# A nanobody against a peptidylprolyl isomerase

The nanobody covered a hydrophobic hollow on a peptidylprolyl isomerase, along with the two rims beside it. One rim ran from a glycine-rich loop into a short helix, and the other was a long loop bearing aromatic and charged side chains. All structures and binding outcomes here were computed, and none was measured.

Target sequence: MATELKKEIIKEGNKTDKPQNGDTVTMEYTGWLFEEGEEKNRGKQFDSSVGRGDFETKIGVGRVIQGWDQGVPTMTLGERAVLTIPGKMAYGDRGFPGLIPPNATLIFEVELKGINNKRA

Starting nanobody: QVQLVESGGGLVQAGGSLRLSCAASGFTLGYSPSYWYRQAPGKEREWVAAIMGIRGSTRYADSVKGRFTISRDNAKNTVYLQMNSLKPEDTAVYYCNVLANENGKTTVDYWGQGTQVTVSA

Here is the predicted structure of the unmutated complex.
């Protein structure tokens, strides 16, 4: 069970443009339950933007889960990364009945495609 | 000040409908997981419905499936519970619960004070 947010870069971004709090980011993402022993520790997929258009949100300001608000501002434009997010920074001890267990660690693969009007 | 305020409860006859609202103030609901719970006198609080994520995925307790609908209107910063085909067994105080991300830095579990729903035979 992860106790802190971890990020692994799988495709480098431009290394200069990072979101600031309140910026609008454009993201592609997929989320899985963390399951040790599965391929890349990825269990059941519970959400994805793939095939539905990219997701836009203000970042760093509480519109999304804490793990995203803390993880995404460390990315640079064009970066693709894996965020491993402990339950306390995601859906907590409530989880989401039938889909996300209490205190589940989540894995998100995310790509930062835009910051405000800038695009990768 | 962060607040969740439920409204829309009341007395209704069996077979009737009510729409509960949960207005959030002091923080933006955004895509925060949101839940409805209820508690009848002498019983434990039980989960009723949930909505989460960017896609607004919903889940329901078996006892309300097909009759209740949870929804979210981010423009109004409000979560709703549409309750149809009400039964006396639905009589309870209904509570709104949101797992919020306060200021982007802290996951916090907020509860409303509840609204009474009474369904008469």
């Amino acid at each position: 069970m992860a106790t802190e947010l971890k990020k692994e870069i799988i495709k480098e971004g431009n290394k200069t443009d990072k979101p600031q709090n309140g910026d609008t980011v454009t993201m592609e993402y997929t989320g899985w339950l963390f399951e040790e022993g599965e391929e890349k520790n990825r269990g059941k997929q519970f959400d994805s933007s793939v095939g539905r258009g990219d997701f836009e949100t203000k970042i760093g300001v509480g519109r999304v889960i804490q793990g995203w608000d803390q993880g995404v501002p460390t990315m640079t434009l064009g970066e693709r990364a894996v965020l491993t997010i402990p339950g306390k920074m995601a859906y907590g001890d409530r989880g989401f009945p039938g889909l996300i267990p209490p205190n589940a660690t989540l894995i998100f693969e995310v790509e930062l495609k835009g910051i405000n009007n800038k695009r990768a | 000040q962060v607040q969740l305020v439920e409204s829309g409860g009341g007395l209704v006859q069996a077979g009737g409908s009510l729409r509960l609202s949960c207005a959030a103030s002091g923080f933006t609901l955004g895509y925060s997981p949101s839940y409805w719970y209820r508690q009848a006198p002498g019983k434990e609080r039980e989960w009723v419905a949930a909505i989460m994520g960017i896609r607004g995925s919903t889940r329901y307790a078996d006892s309300v499936k097909g009759r209740f609908t949870i929804s979210r209107d981010n423009a109004k910063n409000t979560v709703y519970l549409q309750m149809n085909s009400l039964k006396p067994e639905d009589t309870a105080v209904y509570y709104c619960n949101v797992l919020a991300n306060e200021n982007g830095k802290t996951t916090v579990d907020y509860w409303g004070q509840g609204t009474q729903v009474t369904v008469s035979a």

Numbering is sequential along each chain, not by an antibody scheme. At the start, the binder's CDR2 reached toward the target's Y29 and F55 in the hollow, while CDR1 and CDR3 met both the R63 rim and the long loop around Y91, R94 and F96. Each variant made one change to the parent, meaning the best design up to that point.

## The long loop and the helix

The first change, Y35F, removed the hydroxyl from a CDR1 tyrosine that lay against the target's R94 and hydrogen-bonded to the backbone of G95. The variant was predicted to bind less avidly than the parent. Phenylalanine still met R94 and also reached the target's P97, but the hydrogen bond was gone. Ring contact alone apparently could not make up for it.

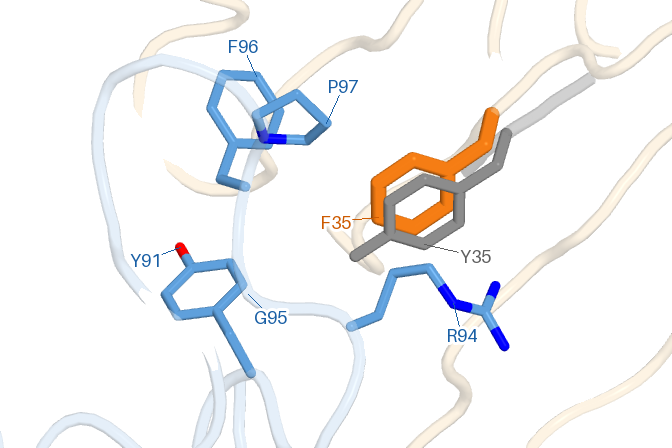
Y35F beside the target's R94, G95 and P97, with the old side chain gray, the new one orange and target residues blue. Each close-up shows one of several predicted models, with close polar atoms joined by dashes; the text follows the consensus of the predictions, so the two can differ.

G104N added a side chain to a CDR3 glycine that only grazed the target's G60 to G62, Q66, D69 and Q70. With this change, the parent was expected to remain the better binder. The asparagine rested on G60 and D69 and made a backbone hydrogen bond to Q70. However, the binder's N101 lost its hold on the target's I65, and its T107 lost a backbone bond to Q66. Glycine may have allowed a turn that kept those neighbors in register.

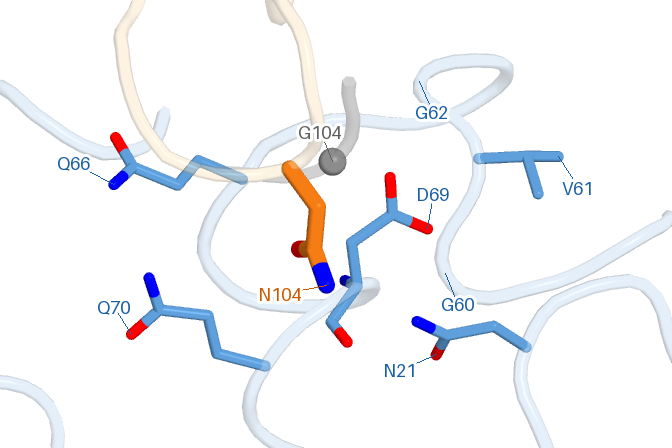
G104N near the target's G60, D69 and Q70.

Next door, K105Y replaced a lysine that bonded to the target's Q66 through its backbone. The model had this variant binding less tightly than the parent. The tyrosine kept the same bond and added nothing, so the contacts did not explain the decline.

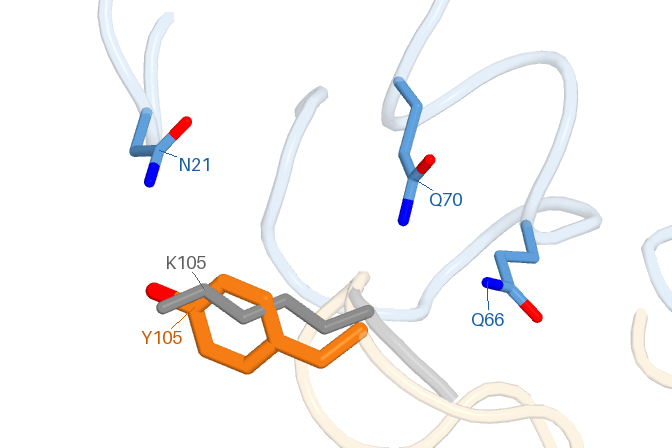
K105Y near the target's N21, Q66 and Q70.

D109G removed a CDR3 aspartate that formed a salt bridge with the target's R94 while sitting close to the like-charged D93. Against the parent, it was predicted to lose by a wide margin. The complex could not be modelled with confidence, leaving no new contacts to read. The salt bridge was probably worth much more than any repulsion from D93, though glycine may also have loosened the loop.

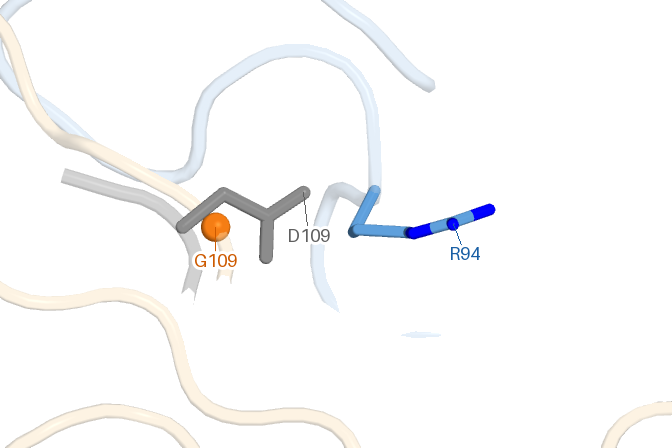
D109G opposite the target's R94.

A50G took the methyl group off an alanine at the start of CDR2, where it pressed against the target's F96. Predicted affinity was greatly improved, and this variant became the parent. Glycine hardly contacted F96, but the binder's Y35 now did, while its Y31 and P33 gained the target's V64 and I65. The binder's M52 let go of Y91, and its N101 lost a bond to the I65 backbone. The methyl may have been propping the surfaces apart, so that removing it let CDR1 settle in.

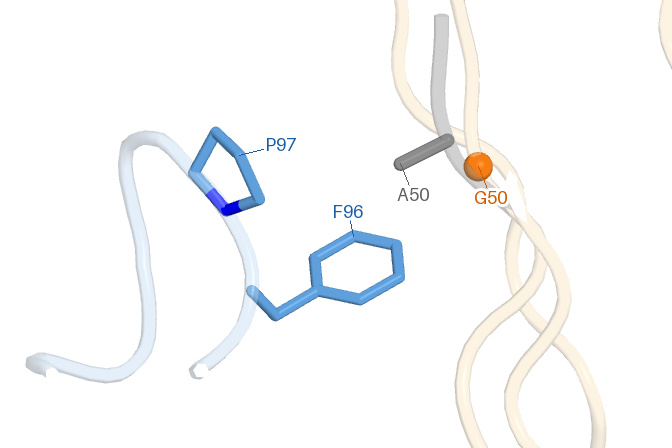
A50G beside the target's F96 and P97.

## Around the rims of the hollow

In the new parent, S32A changed a CDR1 serine that just brushed the target's G62 and R63. The model expected essentially unaltered binding, and the parent was kept. Alanine stayed in marginal contact with R63, although the binder's P33 slipped off the target's I65. The serine hydroxyl seemed to contribute little.

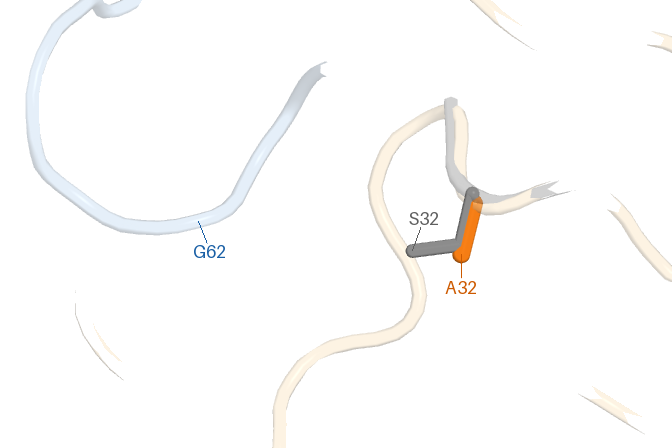
S32A near the target's G62.

S32W put a large aromatic side chain in place of that same lightly engaged serine. This variant was predicted to bind far less avidly than the parent. Tryptophan lay along the target's R63, V64 and I65 and bonded to the R63 backbone. Meanwhile, the binder's Y31 lost V64, P33 lost I65 and Y37 lost R94. Since alanine was tolerated, bulk was the likely problem, with the indole making its contacts at its neighbors' expense.

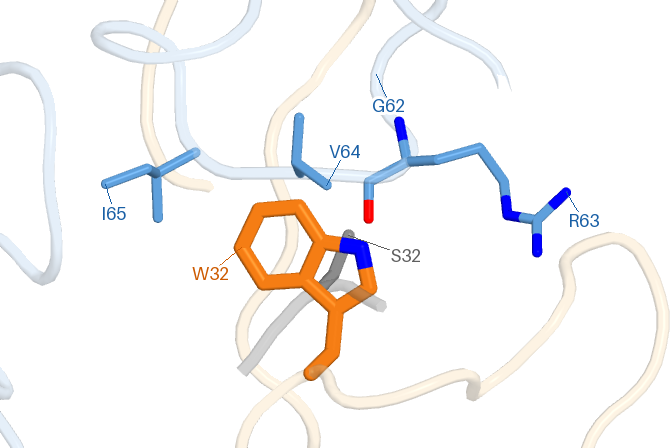
S32W against the target's G62, R63, V64 and I65.

T107R replaced a CDR3 threonine that bridged the rims, bonding to the target's Q66 through both backbone and side chain and also to the backbone of K88. The parent was expected to outperform this variant by a long way. Arginine made none of those bonds and lay against the target's G92 instead, while the binder's G53 lost its backbone bond to Y91. A long, charged side chain apparently could not stand in for a short, well-placed hydroxyl.

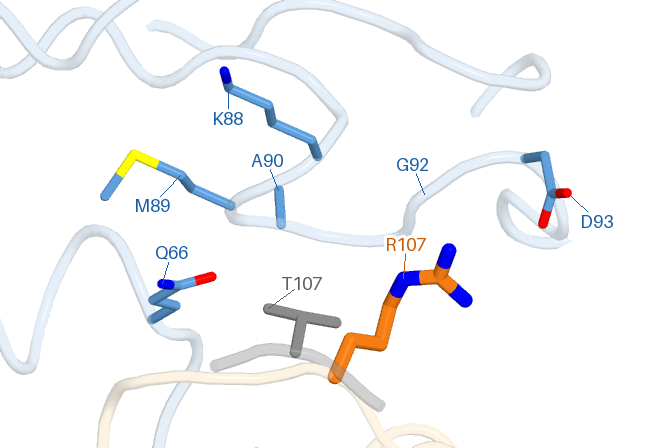
T107R among the target's Q66, K88 and G92.

P33I exchanged a CDR1 proline that sat against the target's I65 and Y91. In the model, the variant bound less tightly than the parent. Isoleucine kept Y91 and traded I65 for F96, while the binder's Y35 lost F96 and its Y31 lost V64. Proline's rigid ring may have held CDR1 in a shape that served both rims.

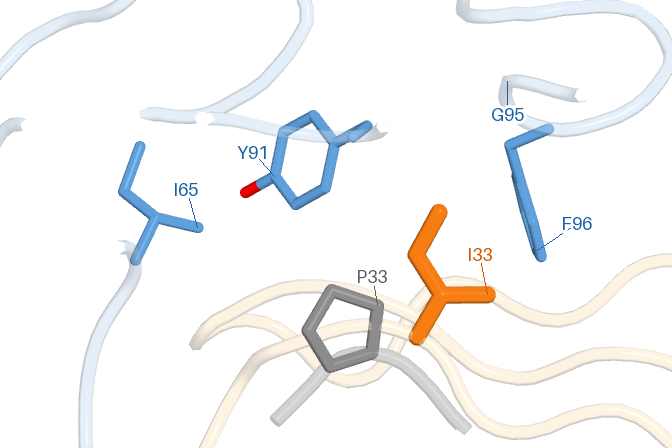
P33I among the target's I65, Y91 and F96.

S57M lengthened a CDR2 serine that made only glancing contact with the target's R52 and F96. It was predicted to lose heavily to the parent. Methionine reached the target's D47 and L99, but the binder's M52 lost F46, and CDR1 came away from V64 and I65. The added length may have disturbed how the nanobody sat in the hollow.

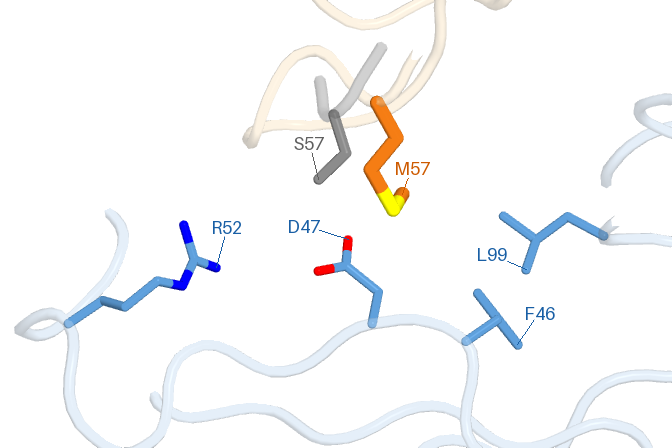
S57M near the target's F46, D47, R52 and L99.

G53P altered a CDR2 glycine whose backbone hydrogen-bonded to the target's Y91. Computed affinity was severely compromised. Proline merely skimmed Y91, the bond disappeared, and CDR1 lost contacts with the target's R63, V64 and I65. Proline has no amide hydrogen to donate and restricts the backbone, and either could account for the result.

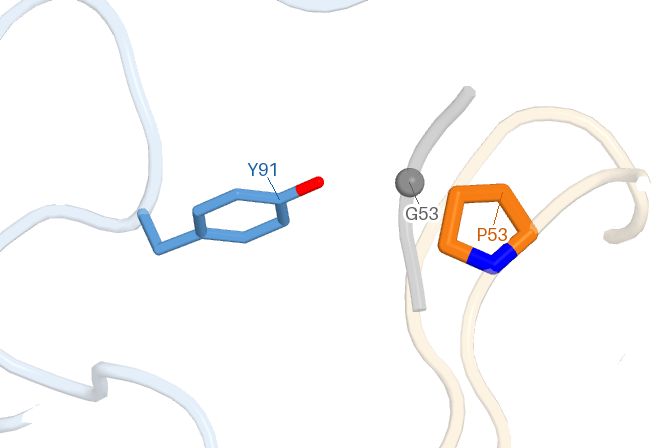
G53P beside the target's Y91.

## CDR3 and the long loop

T106H changed a CDR3 threonine at the fringe of the interface, in faint contact with the target's Q66. The model expected diminished binding. Histidine was no more engaged with Q66, and farther away the binder's G53 lost its bond to Y91 while CDR1 lost V64 and I65. Nothing local explained this, although threonine's branched side chain may have helped shape the loop.

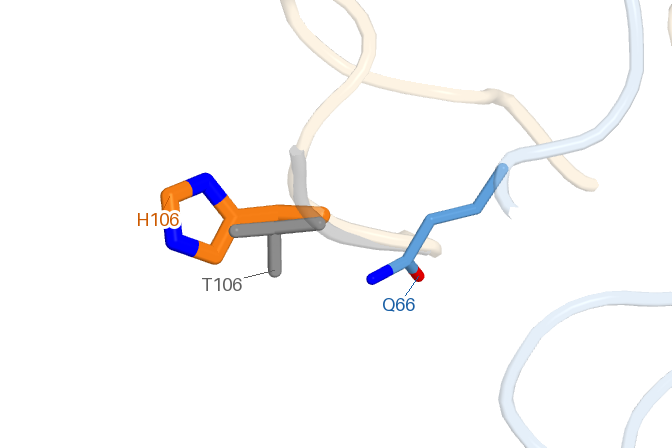
T106H near the target's Q66.

T107L returned to the threonine bonded to the target's Q66 and K88, this time with a hydrophobic side chain. The variant was predicted to bind much less avidly than the parent. Leucine hovered near the target's K88 and A90 to G92 without any of the original hydrogen bonds. As with arginine, losing those polar links was a plausible cause.

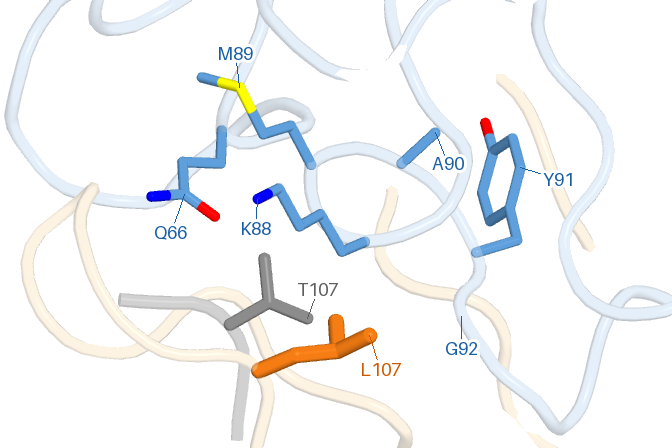
T107L near the target's Q66, K88, A90, Y91 and G92.

Y35W enlarged the CDR1 tyrosine, which by now lay against the target's R94, F96 and P97 and still bonded to the G95 backbone. The parent was expected to be by far the better binder. The model found no reliable arrangement for this complex. Together with the phenylalanine result, this suggested that the site favored both tyrosine's size and its hydroxyl.

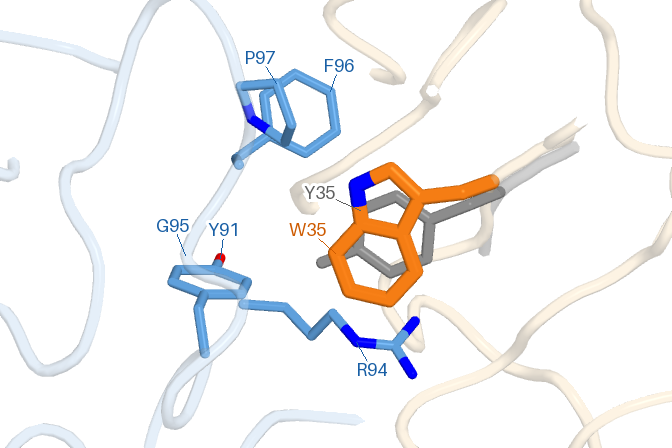
Y35W at the target's Y91, R94, G95, F96 and P97.

T107V kept the threonine's shape but swapped its hydroxyl for a methyl, amid the bonds to the target's Q66 and K88. Modelled binding was far weaker than the parent's. Valine touched Q66 but made no hydrogen bonds, even through its backbone. Because the two side chains are nearly the same size, this was the clearest sign that the hydroxyl mattered, and it fitted the arginine and leucine results.

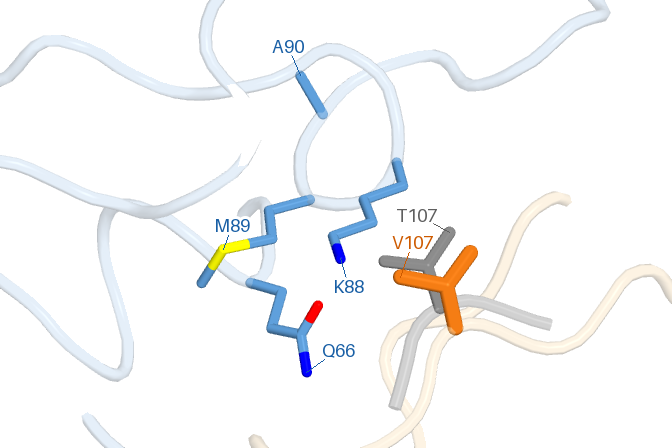
T107V between the target's Q66 and K88.

## CDR1 along the R63 rim

G30Q gave a side chain to a CDR1 glycine that lightly touched the target's R63. Against the parent, it was predicted to lose badly. Glutamine lay against R63, but the binder's T28 lost that residue, and its Y31 lost both V64 and the backbone bond to R63. Glycine probably permitted the conformation that aligned the two main chains.

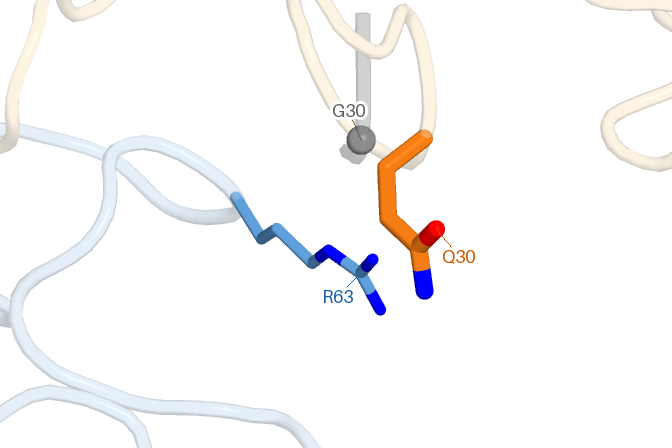
G30Q beside the target's R63.

Y31N shortened a CDR1 tyrosine that contacted the target's F55, T57 and V64 and shared a backbone-to-backbone hydrogen bond with R63. Predicted affinity improved, and the variant became the parent. Asparagine kept the backbone bond and gave up the ring's contacts, while the binder's R55 also left the target's F55. No new contact explained the gain, but the main chain appeared to be the useful part of this position.

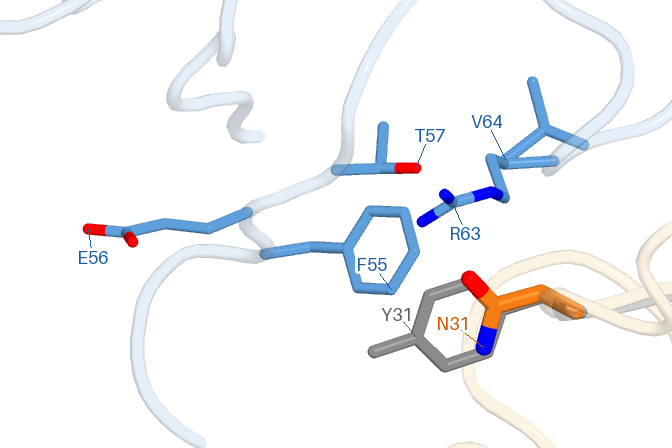
Y31N near the target's F55, T57, R63 and V64.

## The resulting complex

The best design carried A50G and Y31N. It had a confidently modelled interface and was predicted to bind far better than the starting nanobody.

Final sequence: QVQLVESGGGLVQAGGSLRLSCAASGFTLGNSPSYWYRQAPGKEREWVAGIMGIRGSTRYADSVKGRFTISRDNAKNTVYLQMNSLKPEDTAVYYCNVLANENGKTTVDYWGQGTQVTVSA

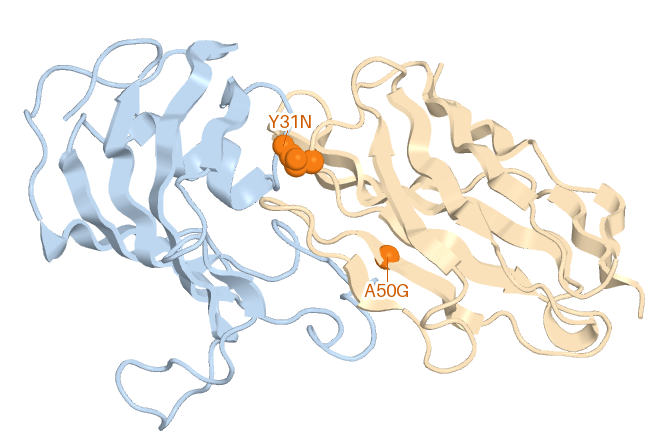
The whole final complex, with the target pale blue, the binder pale orange and the side chains that differ from the start shown as orange spheres.

## What this surface wants from a binder

The predictions favored precise polar anchors around a hydrophobic center. On the target's long loop, they favored binder tyrosine 35 against R94, F96 and P97 with a bond to G95, aspartate 109 paired with R94, and glycine 53 bonded to Y91. Across the rims, they favored threonine 107 linking the target's Q66 and K88, proline at 33, and a main-chain bond from position 31 to R63. The binder's M52 and I54 filled the hollow and its N101 held the helix rim, though none of these was varied.

Elsewhere the predictions favored small binder side chains: glycine at 30, 50 and 104, asparagine over tyrosine at 31, serine or alanine at 32, and serine at 57. They disfavored removing an anchoring hydroxyl or the salt bridge, putting proline at 53, and placing aromatic rings at 105 or 106. Adding bulk to fill an apparent gap was also disfavored, as the new contacts repeatedly came with the loss of existing ones.